The target is UPF0212 protein Mpal_1084 from Methanosphaerula palustris: MPDYMVTLESAWIIKDVKTMDDAISIAIGEAGKRLNPAAKYVEIETGMMVCPLCNKALNCAVVVANTALVGLTLQMKVFRAESEEHAVRIAKSVIGKALRDVPLNVQDVQEL

The starting binder is a 119-residue nanobody: EVQLVESGGGLVQPGGSLTLSCAASGSISDIVLTAWYRQAPGKKRELVAGISSSGNADYMDSVKGRFTISRDNAKNSVYLQMNSLRAEDTAVYYCAALVFEGGQWVGYWGQGTLVTVSS

Co-folded model of the target and the binder:
Amino acid sequence: MPDYMVTLESAWIIKDVKTMDDAISIAIGEAGKRLNPAAKYVEIETGMMVCPLCNKALNCAVVVANTALVGLTLQMKVFRAESEEHAVRIAKSVIGKALRDVPLNVQDVQEL
Amino acid sequence: EVQLVESGGGLVQPGGSLTLSCAASGSISDIVLTAWYRQAPGKKRELVAGISSSGNADYMDSVKGRFTISRDNAKNSVYLQMNSLRAEDTAVYYCAALVFEGGQWVGYWGQGTLVTVSS
């Protein structure tokens, strides 16, 4: 059974923030804190997201009324999965338990 | 599962005032941000003002000092007080809400209310 690299997009709401840089830093820090004890093999990067209000693709942050929507890319190596679909279910389960109130969508799945 | 209804649009003279209302109903407990957008004929839709669930407000530069966004949690409503109106404020005004729903950030829109500023 092969290993897979699963890449998820995550959408973060950061409150009480005035700049895009601060919002991104807070989101990365919070993701790292929540994931670290449970999933050592998750890498966190800034990502692109589609704004739910304006439908524009944004690099990583939107700041309105001290509220930011930040996109982060989460990469997880899944060992010895039965299929791509199985690897995705594992990644969503592991990351989703750590990030319960953070939307997750599959960006990519690669067999390793 | 959120419905937004705008009201308060109309015809007003330059320098006049209007209050727009956006009443929210349905599964409203998860609204994190409400915003007013506007679209003038032949122009793209633009953000006018936004208010967070914690009460923080923000405005586009051209309306700062003239428009005030506010929220009444008891009525589940957001208001846009528009003062010192100008012809360039003529547009259809839309209320929009950002909601956490079904594990996703979802945007909901009202149908719009027309504001015409004319002599």
């Amino acid at each position: 059974m092969p290993d897979y690299m699963v890449t998820l997009e995550s959408a973060w709401i950061i409150k009480d923030v005035k700049t895009m840089d601060d919002a991104i830093s807070i989101a990365i820090g919070e993701a790292g804190k929540r994931l670290n004890p449970a999933a050592k093999y998750v890498e966190i990067e800034t990502g692109m997201m589609v704004c739910p209000l304006c439908n524009k693709a944004l690099n990583c942050a939107v700041v309105v009324a001290n509220t930011a929507l930040v996109g982060l890319t989460l990469q997880m190596k899944v060992f010895r999965a039965e299929s791509e679909e199985h690897a995705v279910r594992i990644a969503k389960s592991v990351i989703g338990k750590a990030l319960r109130d953070v939307p997750l969508n599959v960006q990519d799945v690669q067999e390793l | 599962e959120v419905q937004l209804v705008e009201s308060g649009g109309g015809l007003v003279q330059p320098g006049g005032s209007l209050t727009l209302s956006c009443a929210a109903s349905g599964s409203i407990s998860d609204i994190v941000l409400t915003a007013w957008y506007r679209q003038a004929p032949g122009k793209k839709r633009e953000l006018v003002a936004g208010i967070s669930s914690s009460g923080n407000a923000d405005y586009m530069d051209s309306v700062k000092g003239r428009f005030t966004i506010s929220r009444d949690n008891a009525k589940n409503s957001v208001y846009l007080q528009m003062n010192s109106l100008r012809a360039e404020d003529t547009a259809v005004y839309y209320c929009a809400a950002l909601v956490f729903e079904g594990g996703q950030w979802v945007g909901y829109w009202g149908q719009g209310t027309l504001v015409t500023v004319s002599s």

The site spans strands and loops of the target. The binder's CDR3 loop lays Trp105 against target Ala11, Ile13, Leu69 and Pro103, while binder Leu98 and Trp109 meet target Pro52 and Leu53. Binder Leu33 and Leu47 cover target Val64, and CDR2 faces target Lys15, Asp16 and Ala65 through Thr67. Numbering runs sequentially along each chain, not by an antibody scheme.

All structures and binding changes here are computed predictions, not measurements. Each variant is made from, and compared with, the best design so far, called the parent sequence.

In the computational model, do Asp58Ile and Leu98Trp tighten or loosen the complex?

Result: They loosen the modelled complex. In the parent, Asp58 of CDR2 rests on target Ala65 and Leu98 of CDR3 on target Pro52. The variant cannot be placed reliably, so contacts cannot tell us which edit is responsible.

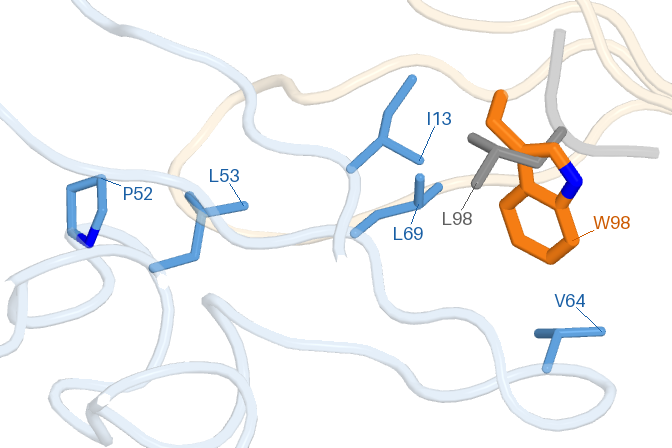
Leu98Trp near target Pro52, Leu53 and Leu69, with the old side chain gray, the new one orange and target residues blue, as in every close-up. The close-ups each come from a single predicted structure, whose polar contacts are dashed; some don't hold up in repeat predictions, and the text doesn't count them.

Evaluate Phe100Leu with Gly103Asn: better binder, worse binder, or equivalent?

Result: About equivalent, by prediction. In CDR3, the smaller Leu100 keeps target Pro103 but loses Asp101, while Asn103 leans on that proline and hydrogen-bonds to the backbone of target Leu104. Gains and losses may cancel, and the parent sequence stays.

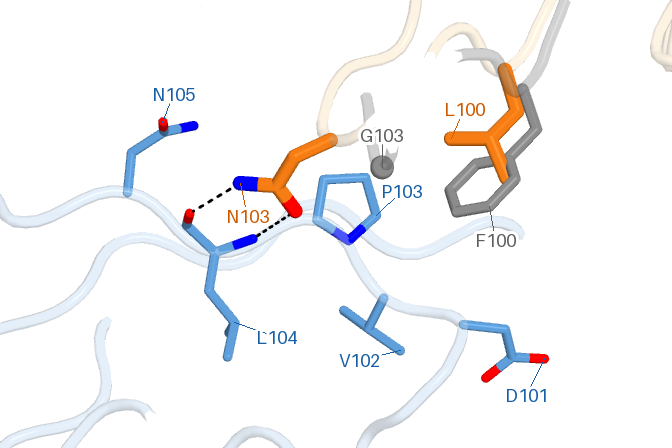
Phe100Leu and Gly103Asn beside target Asp101 through Asn105.

Is there any binding penalty from Ser53Asp with Asn56Asp?

Result: None; the prediction is a bonus. In CDR2, Ser53 only grazes target Lys15, whereas the negatively charged Asp53 forms a salt bridge with it. Asp56 trades a hydrogen bond to target Asp16 for one to target Asn66, and now sits near Asp16's like charge. The new attractions plausibly outweigh that repulsion, though neither edit is tested alone. Both enter the parent sequence.

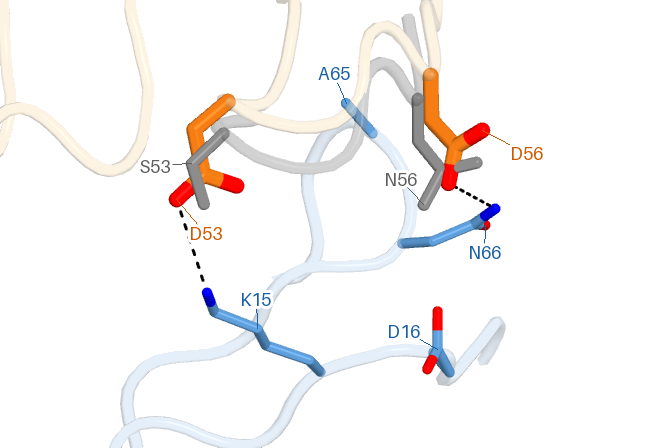
Ser53Asp and Asn56Asp with target Lys15, Asp16, Ala65 and Asn66.

If you try Ser52Asn with Ala57Thr, what outcome for binding do you anticipate?

Result: A slight predicted improvement. Ser52 in CDR2 hardly reaches the target, but asparagine's longer amide side chain hydrogen-bonds to target Thr67 and the backbone of Ala65. Binder position 57 stays marginal, and Asp56 loses its hydrogen bond to target Asn66, perhaps limiting the gain. Both edits are carried forward.

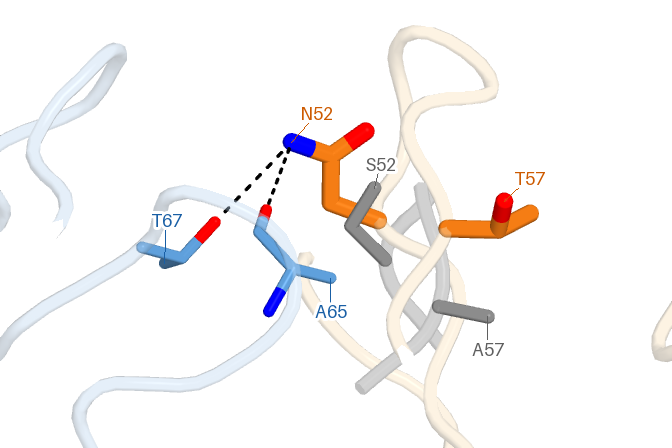
Ser52Asn and Ala57Thr beside target Ala65 and Thr67.

What happens to affinity when Gly103Asn and Gly107Val are introduced into CDR3?

Result: Predicted affinity falls. Asn103 remains peripheral. Val107 settles on target Pro52 and Leu53, which glycine only skims, but binder Leu98 loses Pro52. Despite some added contacts elsewhere, the valine may be displacing a useful neighbour.

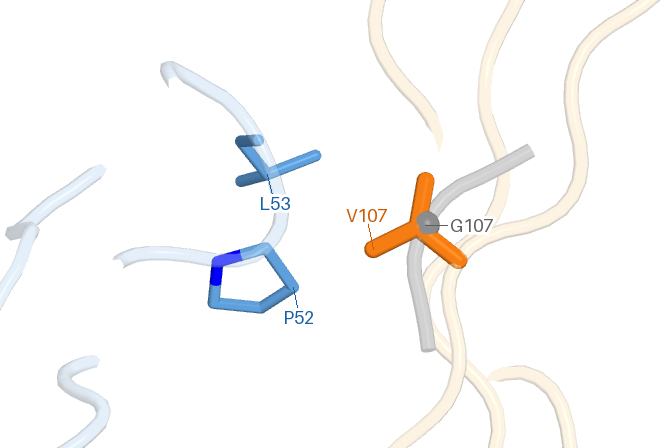
Gly107Val with target Pro52 and Leu53.

Do Asp58Trp and Leu98Asn tighten or loosen the modelled complex?

Result: They loosen it greatly in the model. Binder Asp58 lies against target Val64 and Ala65 in the parent, and binder Leu98 against target Pro52. Bulk at the first position or polarity at the second could be unwelcome, but the variant has no dependable pose to check this against.

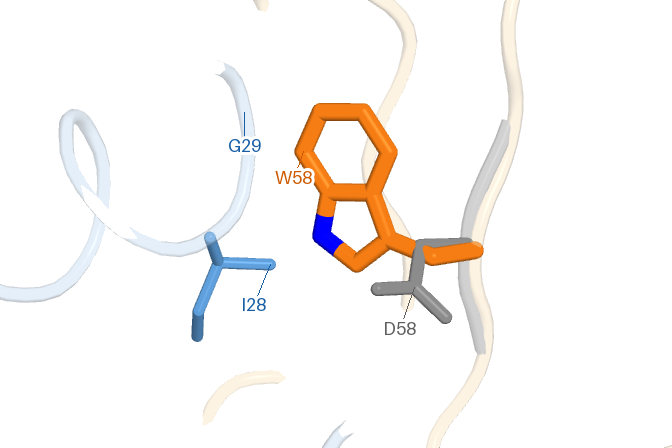
Asp58Trp near target Ile28 and Gly29, with the old binder laid onto the new pose.

How do you rate Phe100Trp with Gln104Leu: better, worse, or equivalent?

Result: A worse binder, as computed. Trp100 sits on target Pro103 just as phenylalanine does, and Leu104, like glutamine, only brushes target Pro103 and Asn105. These CDR3 contacts do not explain the decline.

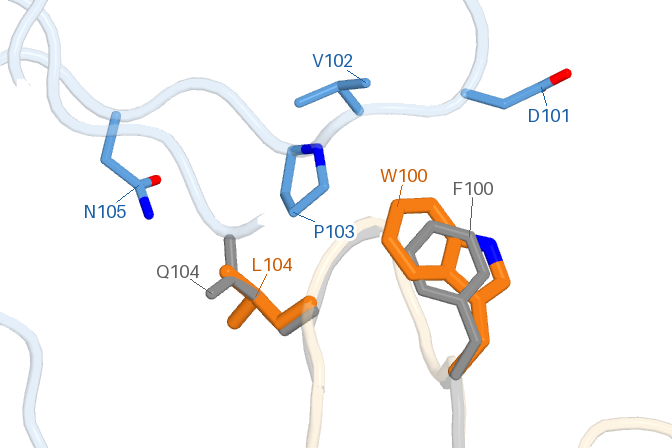
Phe100Trp and Gln104Leu with target Asp101, Val102, Pro103 and Asn105.

Does Ser54Asp carry a binding penalty?

Result: No, it brings a predicted bonus. Serine at this CDR2 position scarcely meets target Lys15, while aspartate forms a salt bridge with it, alongside binder Asp53. This edit stands alone, so it earns the credit, most likely through charge pairing. It joins the parent sequence.

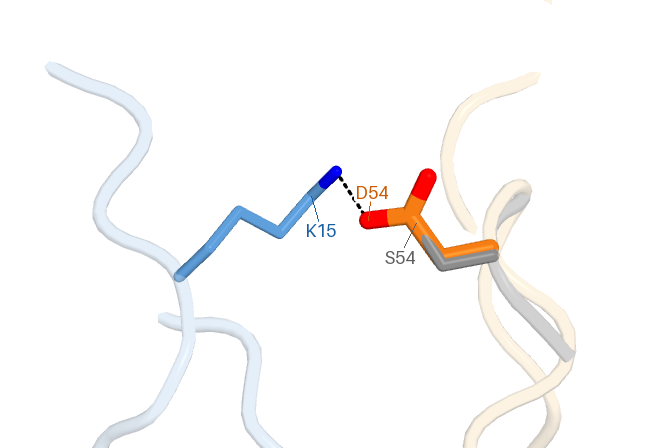
Ser54Asp beside target Lys15.

What would you anticipate from Asp56Asn with Phe100Leu?

Result: A large decline in predicted binding. Asn56 removes the like charge near target Asp16 but no longer nestles against target Asn66, and Leu100 keeps only a faint touch on target Pro103. Phe100Leu is tolerated in an earlier pairing, which casts suspicion on Asp56Asn, although the parent differs.

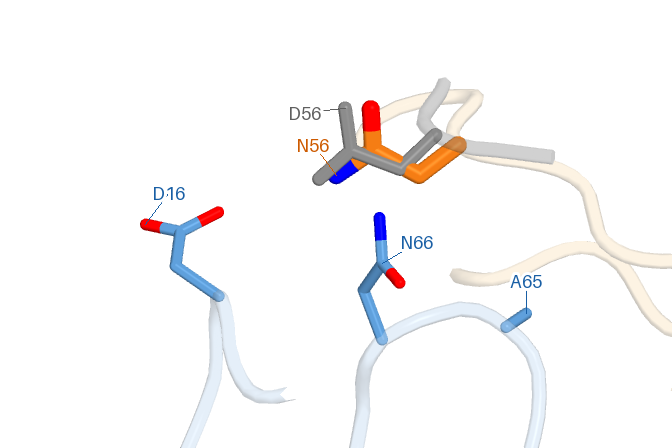
Asp56Asn with target Asp16, Ala65 and Asn66.

What happens to affinity when Gly103Asn and Gly107Val go into the present parent sequence?

Result: Predicted affinity falls sharply. Asn103 is again marginal, and Val107 again takes up target Pro52 and Leu53 as binder Leu98 leaves Pro52. This time binder Trp105 also loses its hydrogen bond to the target's Ala11 backbone and its packing against Pro103, suggesting a wider disturbance of CDR3.

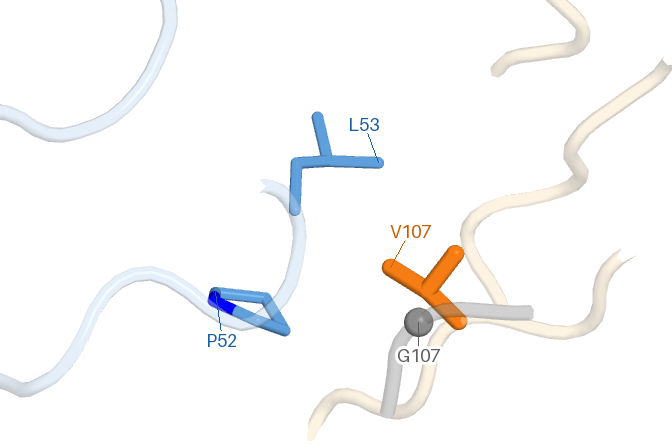
Gly107Val beside target Pro52 and Leu53.

Is the modelled complex tighter or looser with Thr57Tyr and Gly103Leu?

Result: The modelled complex is looser. Neither larger side chain gains a real hold: Tyr57 only grazes target Ala65, and Leu103 target Arg100 and Pro103. Meanwhile binder Asp56 and Asp58 slip off target Asn66 and Ala65, and binder Trp109 loses a hydrogen bond to the target's Leu53 backbone. The cost may be indirect.

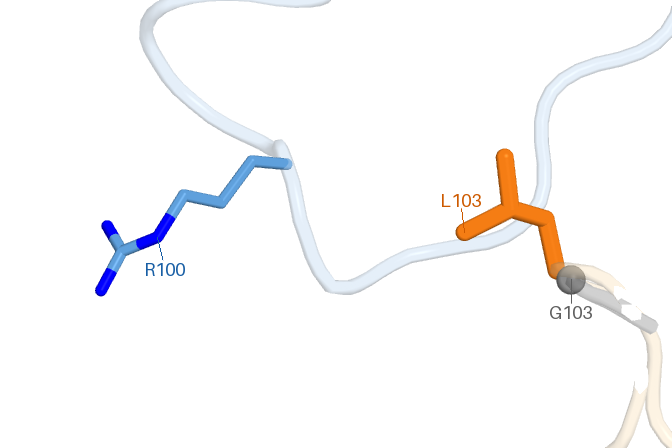
Gly103Leu near target Arg100.

Evaluate Asp30Gly with Gly107Asp: better binder, worse binder, or equivalent?

Result: A far worse binder, by prediction. Position 30 in CDR1 has no lasting target contact either way. Asp107 presses on target Pro52, and binder Trp105 loses its hold on target Ala11 and Pro103. Together with the valine variants, this suggests that CDR3 sits best with glycine at 107, though no variant changes it alone.

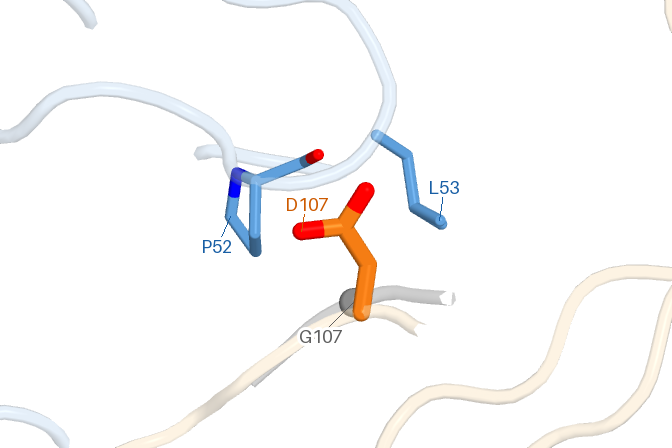
Gly107Asp with target Pro52 and Leu53.

Any binding penalty from Asp56Phe with Trp105Phe?

Result: Yes, a predicted penalty. Phe105 keeps tryptophan's nonpolar partners but lacks the ring NH that bonds to the backbone of target Ala11. Phe56 lies against target Ala65 and Asn66, while binder Asp58 loses Ala65 and binder Trp109 its hydrogen bond to target Leu53. Either edit could be responsible.

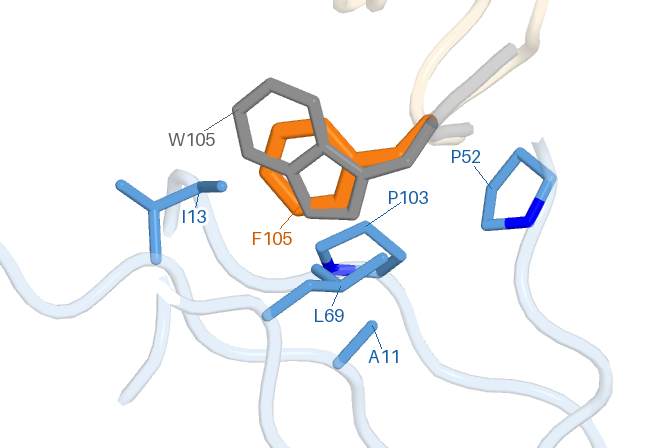
Trp105Phe among target Ala11, Ile13, Pro52, Leu69 and Pro103.

If you try Asn52Ser with Asp58Thr, what do you expect?

Result: A decline in computed binding. Returning to serine gives up the hydrogen bonds to target Ala65 and Thr67, whereas Thr58 covers target Val64 and Ala65 much as aspartate does. The lost bonds are the likelier explanation, consistent with the earlier gain when Asn52 arrives.

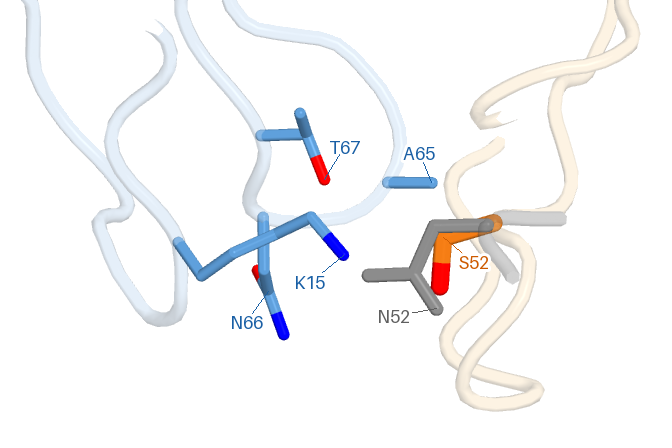
Asn52Ser with target Lys15, Ala65, Asn66 and Thr67.

How does affinity respond to Val106Trp?

Result: Predicted affinity falls. Either side chain at this CDR3 position merely skims target Pro52, but the adjacent binder Trp105 loses both its hydrogen bond and its packing with target Ala11. The extra bulk seems to unseat that neighbour.

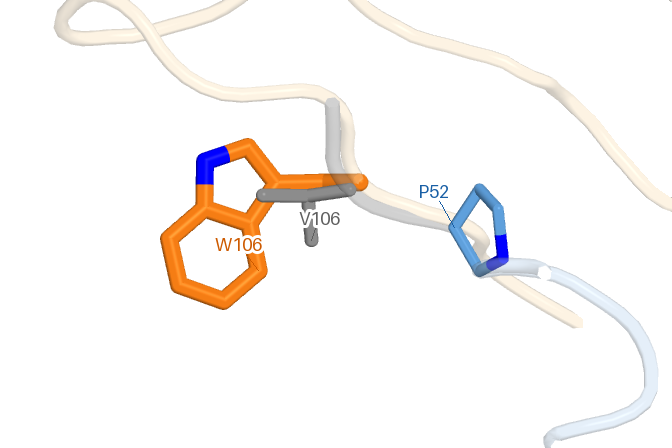
Val106Trp near target Pro52.

In the model, do Gly103Asn and Gln104Glu tighten or loosen the complex?

Result: Neither; the modelled complex is about as tight as before. Both CDR3 positions stay at the fringe, around target Pro103, where polar side chains can probably remain in water. The parent sequence is kept.

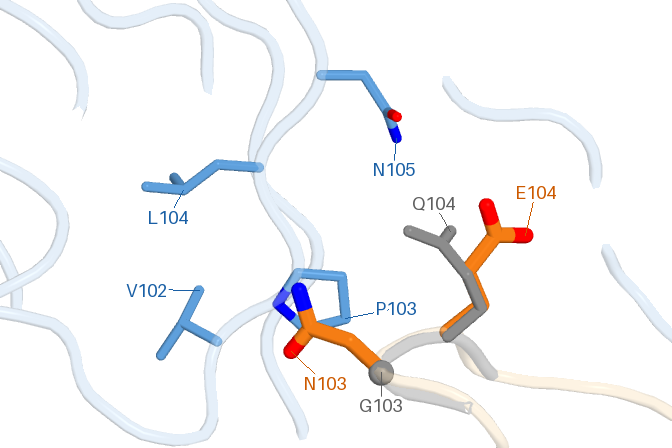
Gly103Asn and Gln104Glu beside target Val102 through Asn105.

Do Asp56Gly and Gly103Asn make a better, worse, or equivalent binder?

Result: A much worse one, as predicted. Asn103 still hardly engages, and Gly56 has no side chain to set against target Asn66. Binder Thr57 and Asp58 pick up that residue, but binder Asn52 loses its bond to target Ala65, and binder Trp109 comes off target Leu53. A more flexible CDR2 may alter how the whole nanobody sits.

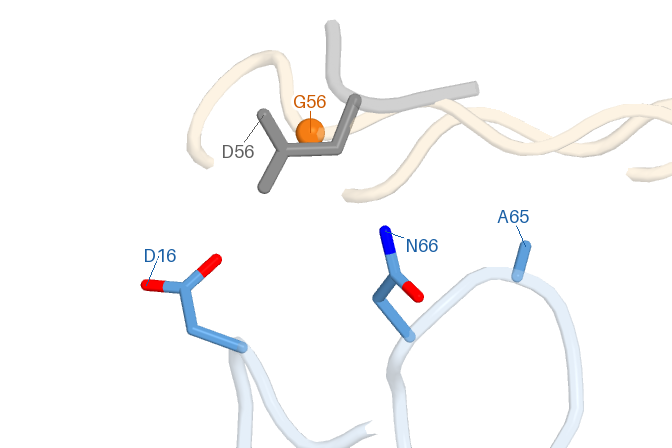
Asp56Gly with target Asp16, Ala65 and Asn66.

Is there a binding penalty from Gly103Asn alone?

Result: Essentially none is predicted, and no bonus either. Asparagine, like glycine, only brushes target Pro103, and the edit is not kept. Its neutrality suggests that Asp56Gly and Gly107Val drive the large losses when each accompanies it in this same parent.

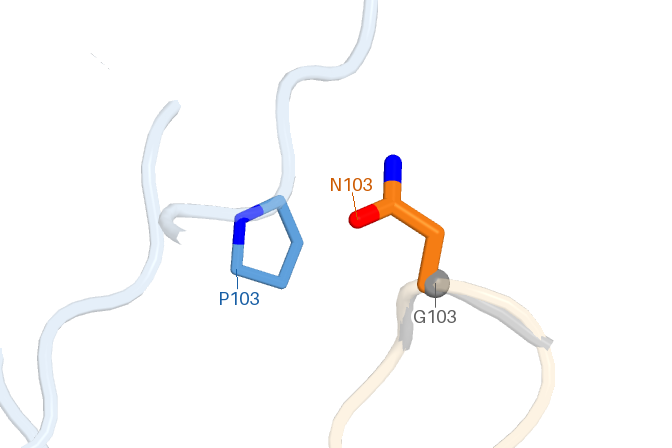
Gly103Asn beside target Pro103.

What outcome would you anticipate from Gly50Ile?

Result: A steep decline in predicted binding. Gly50 in CDR2 makes only glancing contact with target Val64 and Ala65. Isoleucine rests on Val64, but binder Leu33 and Leu47 both lose it, and binder Asp54 loses its salt bridge to target Lys15. Glycine apparently leaves the room that Val64 needs to reach those leucines.

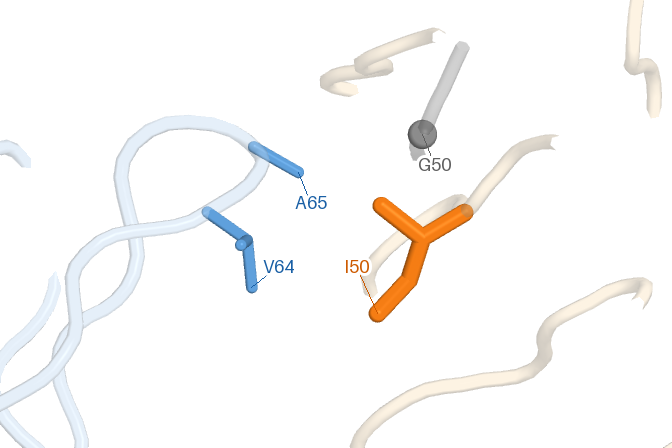
Gly50Ile with target Val64 and Ala65.

The best design overall carries Ser52Asn, Ser53Asp, Ser54Asp, Asn56Asp and Ala57Thr, all in CDR2. It is predicted to bind far better than the starting nanobody, with moderate confidence in the modelled interface.

Its sequence is: EVQLVESGGGLVQPGGSLTLSCAASGSISDIVLTAWYRQAPGKKRELVAGINDDGDTDYMDSVKGRFTISRDNAKNSVYLQMNSLRAEDTAVYYCAALVFEGGQWVGYWGQGTLVTVSS

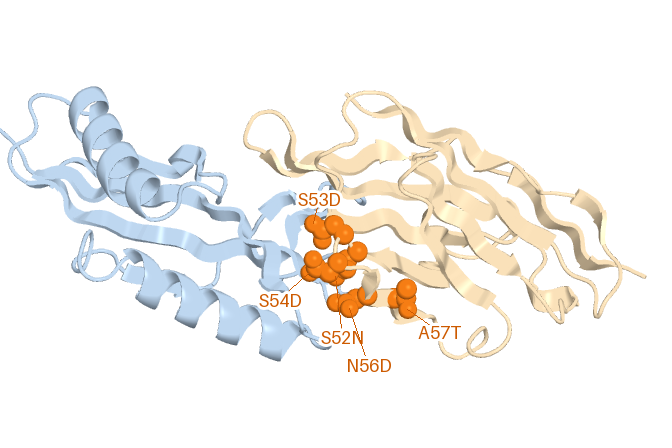
The whole final complex, with the target pale blue, the binder pale orange and the side chains that differ from the start as orange spheres.

So what does this target want from a binder? The predictions favor an acidic, hydrogen-bonding CDR2, with aspartates at 53 and 54 to pair with target Lys15, and asparagine at 52 to reach target Ala65 and Thr67. They also favor keeping binder Asp56 against target Asn66 despite the nearby like charge: every variant replacing it fares worse, though each carries another edit. The same caveat applies to keeping binder Asp58 on target Val64 and Ala65.

Elsewhere the favored interface is largely nonpolar. Binder Leu33 and Leu47 cover target Val64, and binder Leu98, Phe100 and Trp109 meet target Pro52, Pro103 and Leu53, respectively. Binder Trp105 offers both a broad ring for the patch around target Ile13 and Leu69 and a hydrogen bond to the target's Ala11 backbone.

The predictions argue against filling binder Gly50 or Gly107, or enlarging Val106. At these positions a bigger side chain may gain a contact of its own, but it appears to cost its neighbours more valuable ones.